# Exploring an antibody interface with a DUF1871 protein

The target was the DUF1871 domain-containing protein from Botrimarina mediterranea.

Target sequence: MRRVTGPQIEMVRPVLNKWDPIGVSQYVADEYDAYIADVVSLLLDGRSRDEIAAYLYRLGTEQIGLSGDQDRCLAAADKLLALDLPTEEY

Starting antibody Fv, with its heavy chain (HC) and light chain (LC) each numbered sequentially: VH: QVQLQESGGGLVNLGGSMTLSCVASGFNIDTYEMSWVRQTPEKTLELVAAIAPFVDLPYYPDTLKGRVTISRDNAKKTLYLQMSSLNFEDTALYYCARSEFLSHAMDYWGQGTTVTVSS VL: DIELTQSPPSLPVSLGDQVSISCRSSQSDKYSIYEKFIHWYLQKPGQSPKLVIYKVSNLASGVPDRFSGSGSGTDFTLKISRVAAEDLGLYFCSQSLYQPKTFGSGTKLEIK

All structures and binding outcomes here came from a structure prediction model, and none was measured in an experiment.

## 1. HC T31R

HC T31, in CDR-H1, rested against target E62 and formed a backbone hydrogen bond with target Q63. Changing it to arginine was predicted to diminish binding. The variant could not be placed reliably, so the cause was uncertain, but arginine may have been too bulky despite the nearby acid. The starting design remained the incumbent.

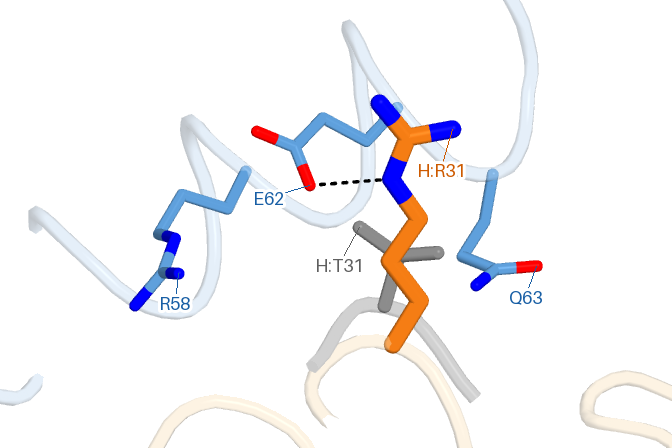
HC T31R is shown near target R58, E62 and Q63, with the old side chain gray, the new one orange and target residues blue. These views use one predicted model apiece and draw its polar contacts as dashes; only those that persist from model to model count as bonds in the text.

## 2. LC L97D

LC L97, in CDR-L3, only grazed target I9, D33 and A37. With aspartate here, the variant ranked far worse than the incumbent and was dropped. No dependable pose emerged, although repulsion between the new carboxylate and target D33 was a plausible cause.

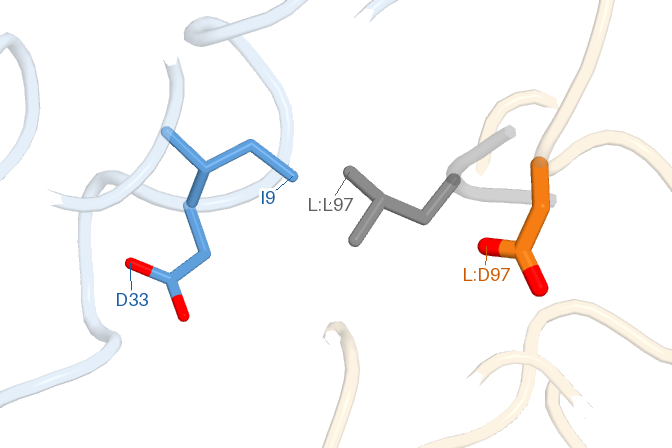
LC L97D is shown beside target I9 and D33.

## 3. LC L97E

The same leucine, at the fringe of target I9, D33 and A37, next became glutamate. The predicted effect was strongly negative, and the binding geometry was unresolved. The longer side chain fared much like aspartate, suggesting that the trouble lay in their shared negative charge.

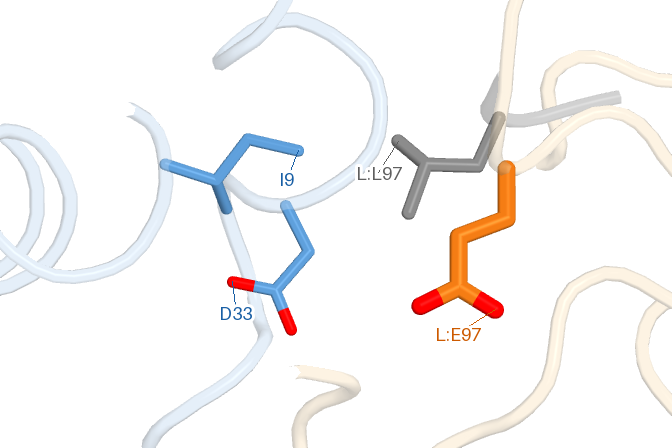
LC L97E is overlaid on the incumbent's pose, near target I9 and D33.

## 4. LC I33N

In CDR-L1, LC I33 lay against target I9 and R13. Replacing it with asparagine left the ranking about the same, so the incumbent stayed. The polar amide merely brushed target R13 and D30, which implied that the isoleucine's packing had contributed little.

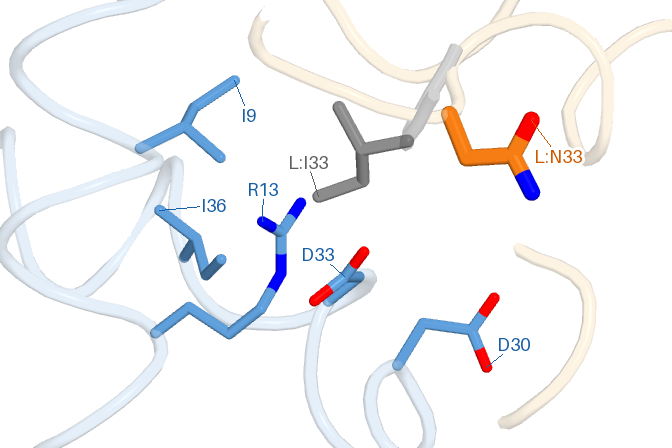
LC I33N appears among target I9, R13, D30, D33 and I36.

## 5. LC L97T

Threonine replaced LC L97 and its light contacts with target I9, D33 and A37. This change was expected neither to help nor to hurt, and it was not kept. Threonine just reached target A37, while LC K36 gained a salt bridge to target D33. Tolerance of a small, neutral residue supported charge as the likely problem with the two acids.

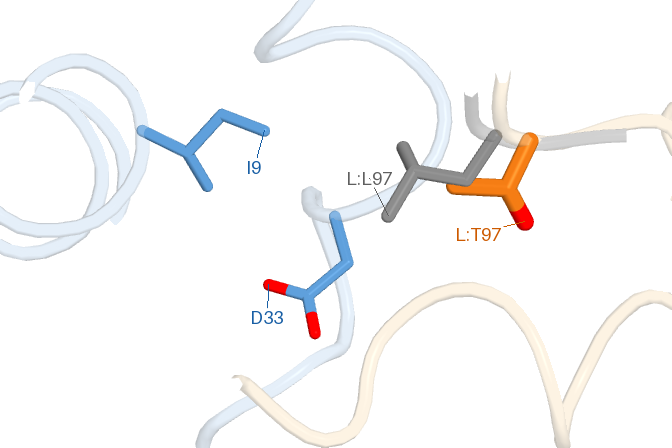
LC L97T is drawn with target I9 and D33.

## 6. HC H104Y

HC H104, in CDR-H3, sat against target A34 and hydrogen-bonded to its backbone. Tyrosine in its place was predicted to destabilize the complex greatly, and no trustworthy pose was found. A backbone partner offers little freedom to adjust, so the longer tyrosine probably could not reproduce the histidine's hydrogen bond.

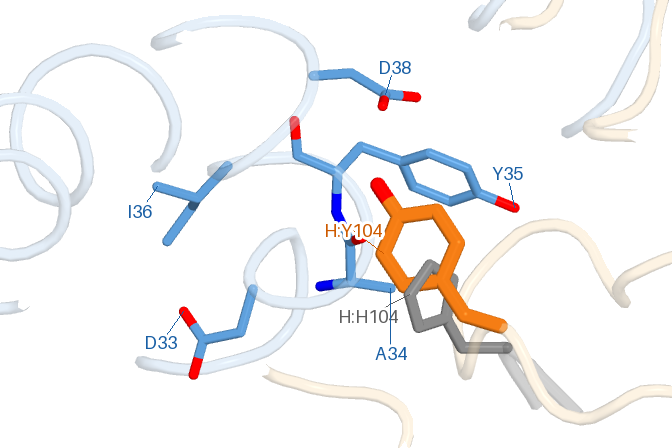
HC H104Y is superimposed on the incumbent's pose, beside target D33, A34, Y35, I36 and D38.

## 7. LC Y98R

LC Y98, a CDR-L3 residue in contact with target I9, was changed to arginine. The variant ranked far worse, and its contacts could not be assigned with confidence. A flexible, charged side chain was probably a poor substitute for an aromatic ring against the hydrophobic isoleucine.

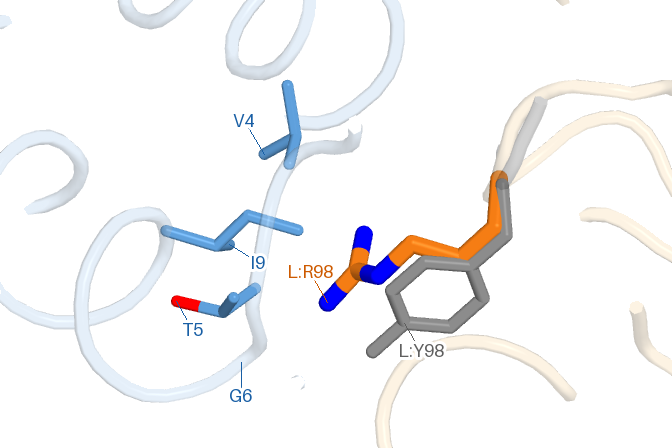
LC Y98R is laid onto the incumbent's pose, with target V4, T5, G6 and I9.

## 8. HC L57N

HC L57, in CDR-H2, nestled among target M1, S41 and L42. Asparagine here was expected to hurt binding badly. The model settled on no clear arrangement, but since the two residues are similar in size, the likely cost was putting a polar amide on a largely nonpolar patch.

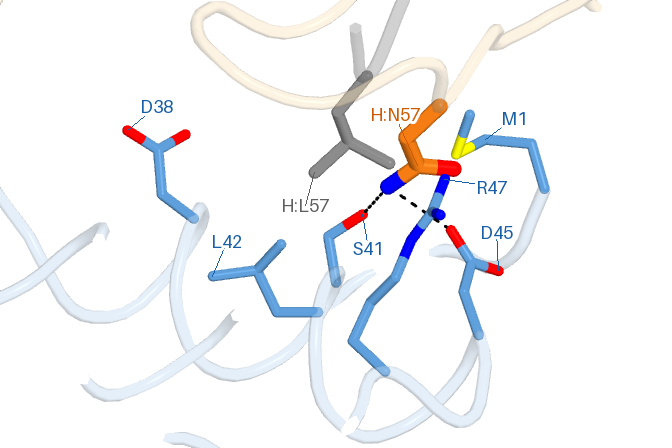
HC L57N is shown with target M1, D38, S41, L42, D45 and R47.

## 9. LC V56L

LC V56, in CDR-L2, had no consistent contact with the target. Lengthening it to leucine was predicted to diminish binding sharply, and the resulting pose was unreliable. The contacts did not explain this outcome, though an indirect disturbance of neighboring loops was possible.

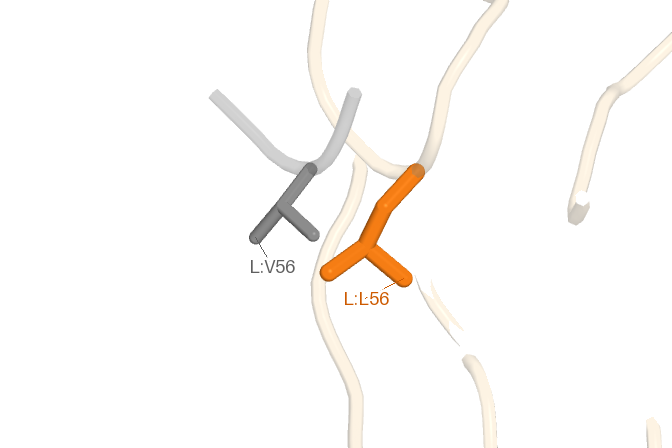
LC V56L is shown with no target residue close enough to draw.

## 10. HC F54R

The ring of HC F54, in CDR-H2, lay across target Y55, R58, L59, E62 and Q63. Exchanging it for arginine had a strongly negative predicted effect, leaving the starting design still the incumbent. No convincing pose resulted. Arginine presumably sacrificed broad aromatic packing while bringing a positive charge close to target R58.

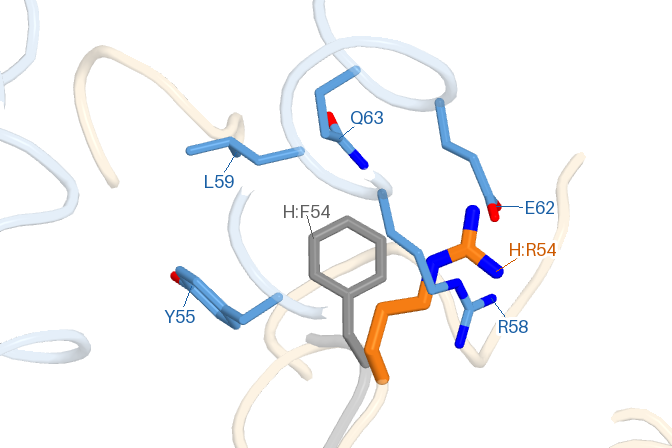
HC F54R is overlaid on the incumbent's pose, against target Y55, R58, L59, E62 and Q63.

## 11. HC F101P

HC F101, in CDR-H3, touched target Y35, L59, Q63 and I64. Proline at this position was predicted to boost binding, and the variant became the incumbent.

Proline retained only the contact with target Q63, while HC L57 gained packing against target D45. Because proline restricts the backbone, it may have favored a loop shape that seated the antibody better, outweighing the lost aromatic contacts.

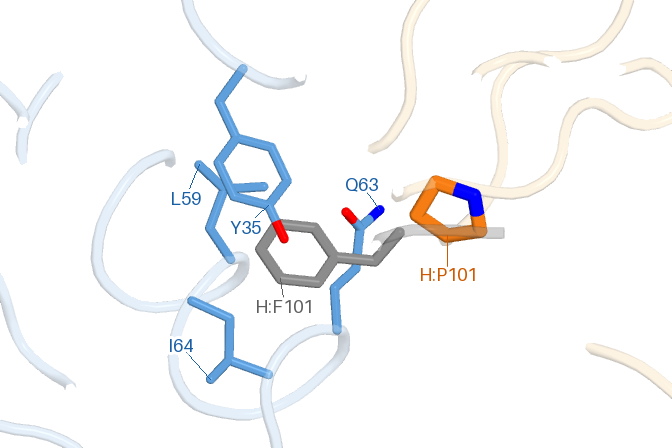
HC F101P appears beside target Y35, L59, Q63 and I64.

## 12. LC I33V

In the incumbent, now carrying HC F101P, LC I33 contacted target I9, R13 and D33. Shortened to valine, it gave a variant that ranked about the same and was set aside. Valine only skimmed target I9, E10 and R13, again suggesting that close packing here was dispensable.

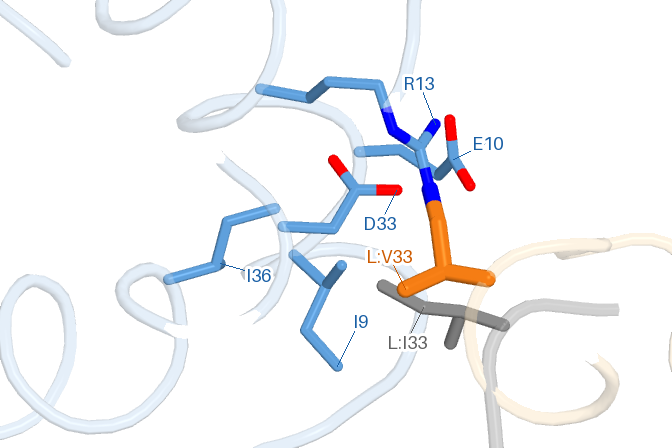
LC I33V is drawn among target I9, E10, R13, D33 and I36.

## 13. HC D30E

HC D30, in CDR-H1, formed a salt bridge with target R58. The predicted effect of extending it to glutamate was neutral, so aspartate stayed. Glutamate made the same bridge, probably because the flexible arginine could meet a carboxylate at either length.

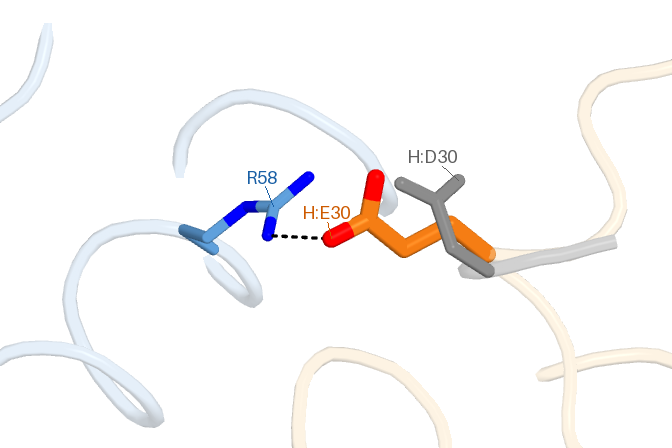
HC D30E is shown with target R58.

## 14. LC I33L

Leucine took the place of LC I33, which had rested on target I9, R13 and D33. Predicted binding was essentially unchanged, and the incumbent held. Leucine kept only the packing against target I9. Together with asparagine and valine, it pointed to a position with little preference for exact shape.

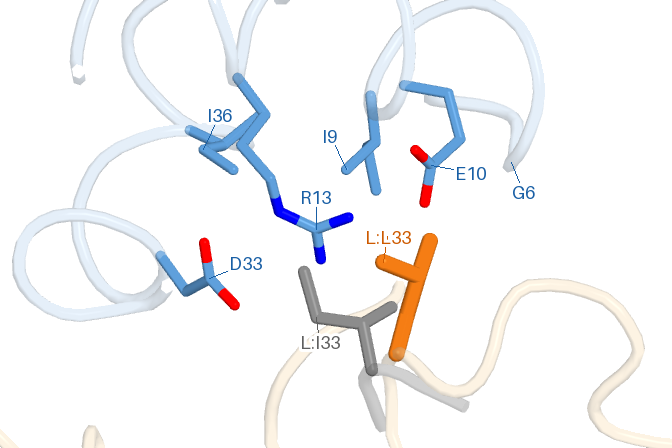
LC I33L appears with target G6, I9, E10, R13, D33 and I36.

## 15. HC Y59F

HC Y59, in CDR-H2, leaned on target M1. Removing its hydroxyl to give phenylalanine was expected to make little difference, and tyrosine was retained. The ring still met target M1, so the hydroxyl apparently added little in this background.

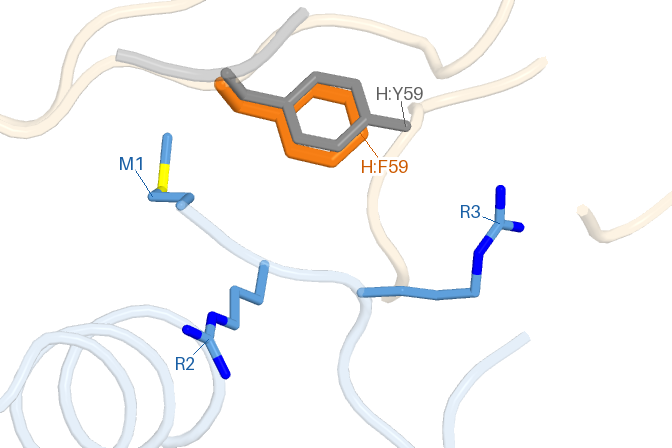
HC Y59F is shown next to target M1, R2 and R3.

## 16. LC Y98R

LC Y98, still against target I9, was changed to arginine in the presence of HC F101P. The change was predicted to destabilize the complex severely and again yielded no credible pose. The same result in both backgrounds strengthened the inference that this site suited a ring better than a positive charge.

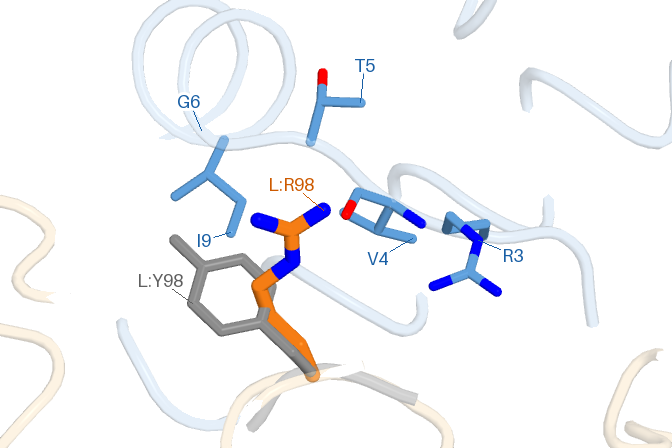
LC Y98R is superimposed on the incumbent's pose, near target R3, V4, T5, G6 and I9.

## 17. HC P58K

HC P58, in CDR-H2, made only glancing contact with target M1. The lysine variant ranked better and became the incumbent, carrying HC P58K + F101P.

Lysine itself hardly reached target M1 either, but its neighbors gained contacts. HC V55 settled against target Y55, and HC Y59 formed hydrogen bonds with target D38 and S41. Removing the proline may have let the loop adjust, although a contribution from the added charge could not be excluded.

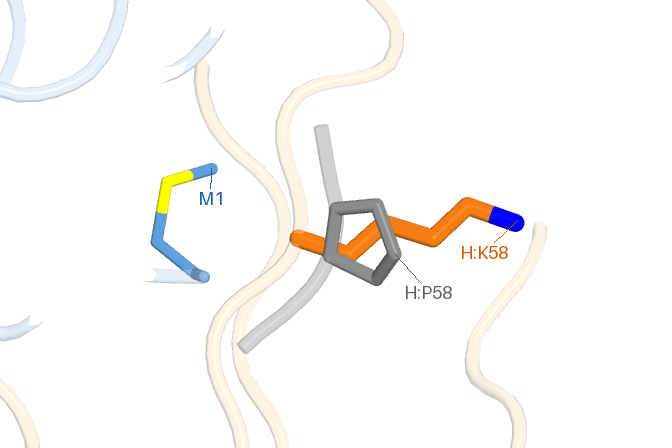
HC P58K is drawn beside target M1.

## 18. HC A52M

HC A52, also in CDR-H2, scarcely reached target D38. Methionine here was predicted to stabilize the complex, and the change was carried forward.

The longer side chain lay against target D38, L42 and Y55, probably filling space that alanine had left open. That gain apparently outweighed the packing lost elsewhere, between HC H104 and target A34, LC K36 and target D30, and LC F37 and target D33.

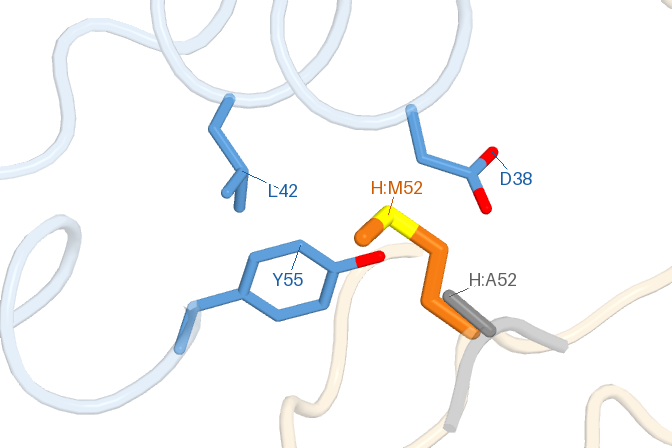
HC A52M is shown among target D38, L42 and Y55.

## The final design

The best design overall carried HC A52M + P58K + F101P with an unchanged LC. It ranked far better than the start, and its interface was predicted with confidence.

Final sequences: VH: QVQLQESGGGLVNLGGSMTLSCVASGFNIDTYEMSWVRQTPEKTLELVAAIMPFVDLKYYPDTLKGRVTISRDNAKKTLYLQMSSLNFEDTALYYCARSEPLSHAMDYWGQGTTVTVSS VL: DIELTQSPPSLPVSLGDQVSISCRSSQSDKYSIYEKFIHWYLQKPGQSPKLVIYKVSNLASGVPDRFSGSGSGTDFTLKISRVAAEDLGLYFCSQSLYQPKTFGSGTKLEIK

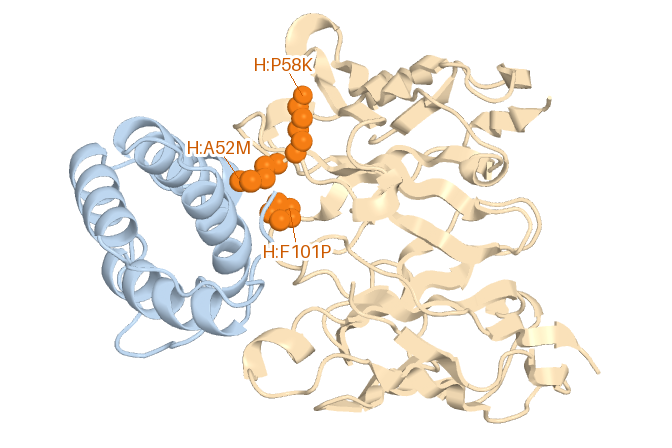
The whole final complex is shown with the target pale blue, the binder pale orange and the side chains that differ from the start as orange spheres.

## What this target wanted from a binder

The predictions favored a hydrophobic CDR-H2 face against the target helices bearing L42, Y55 and L59: an aromatic ring at HC 54, an aliphatic side chain at HC 57 and a long nonpolar one such as methionine at HC 52. They also preferred lysine to proline at HC 58 and proline to phenylalanine at HC 101, possibly through effects on loop shape.

Elsewhere, they favored keeping histidine at HC 104 for its hydrogen bond to the target A34 backbone, tyrosine at LC 98 against target V4, T5 and I9, and threonine at HC 31 beside target Q63. Either acid served at HC 30 opposite target R58, LC 33 accepted several uncharged residues, and LC 97 took leucine or threonine. Phenylalanine was tolerated at HC 59, but was tried only before the tyrosine gained its hydrogen bonds. Modelled salt bridges also joined HC D62 and LC D1 to target R3, and LC K36 to target D30 and D33, though no variant tested their value.

The predictions argued against acids at LC 97, arginine at HC 31, HC 54 or LC 98, asparagine at HC 57 and tyrosine at HC 104. They also disfavored leucine at LC 56, even though the original valine made no steady contact with the target.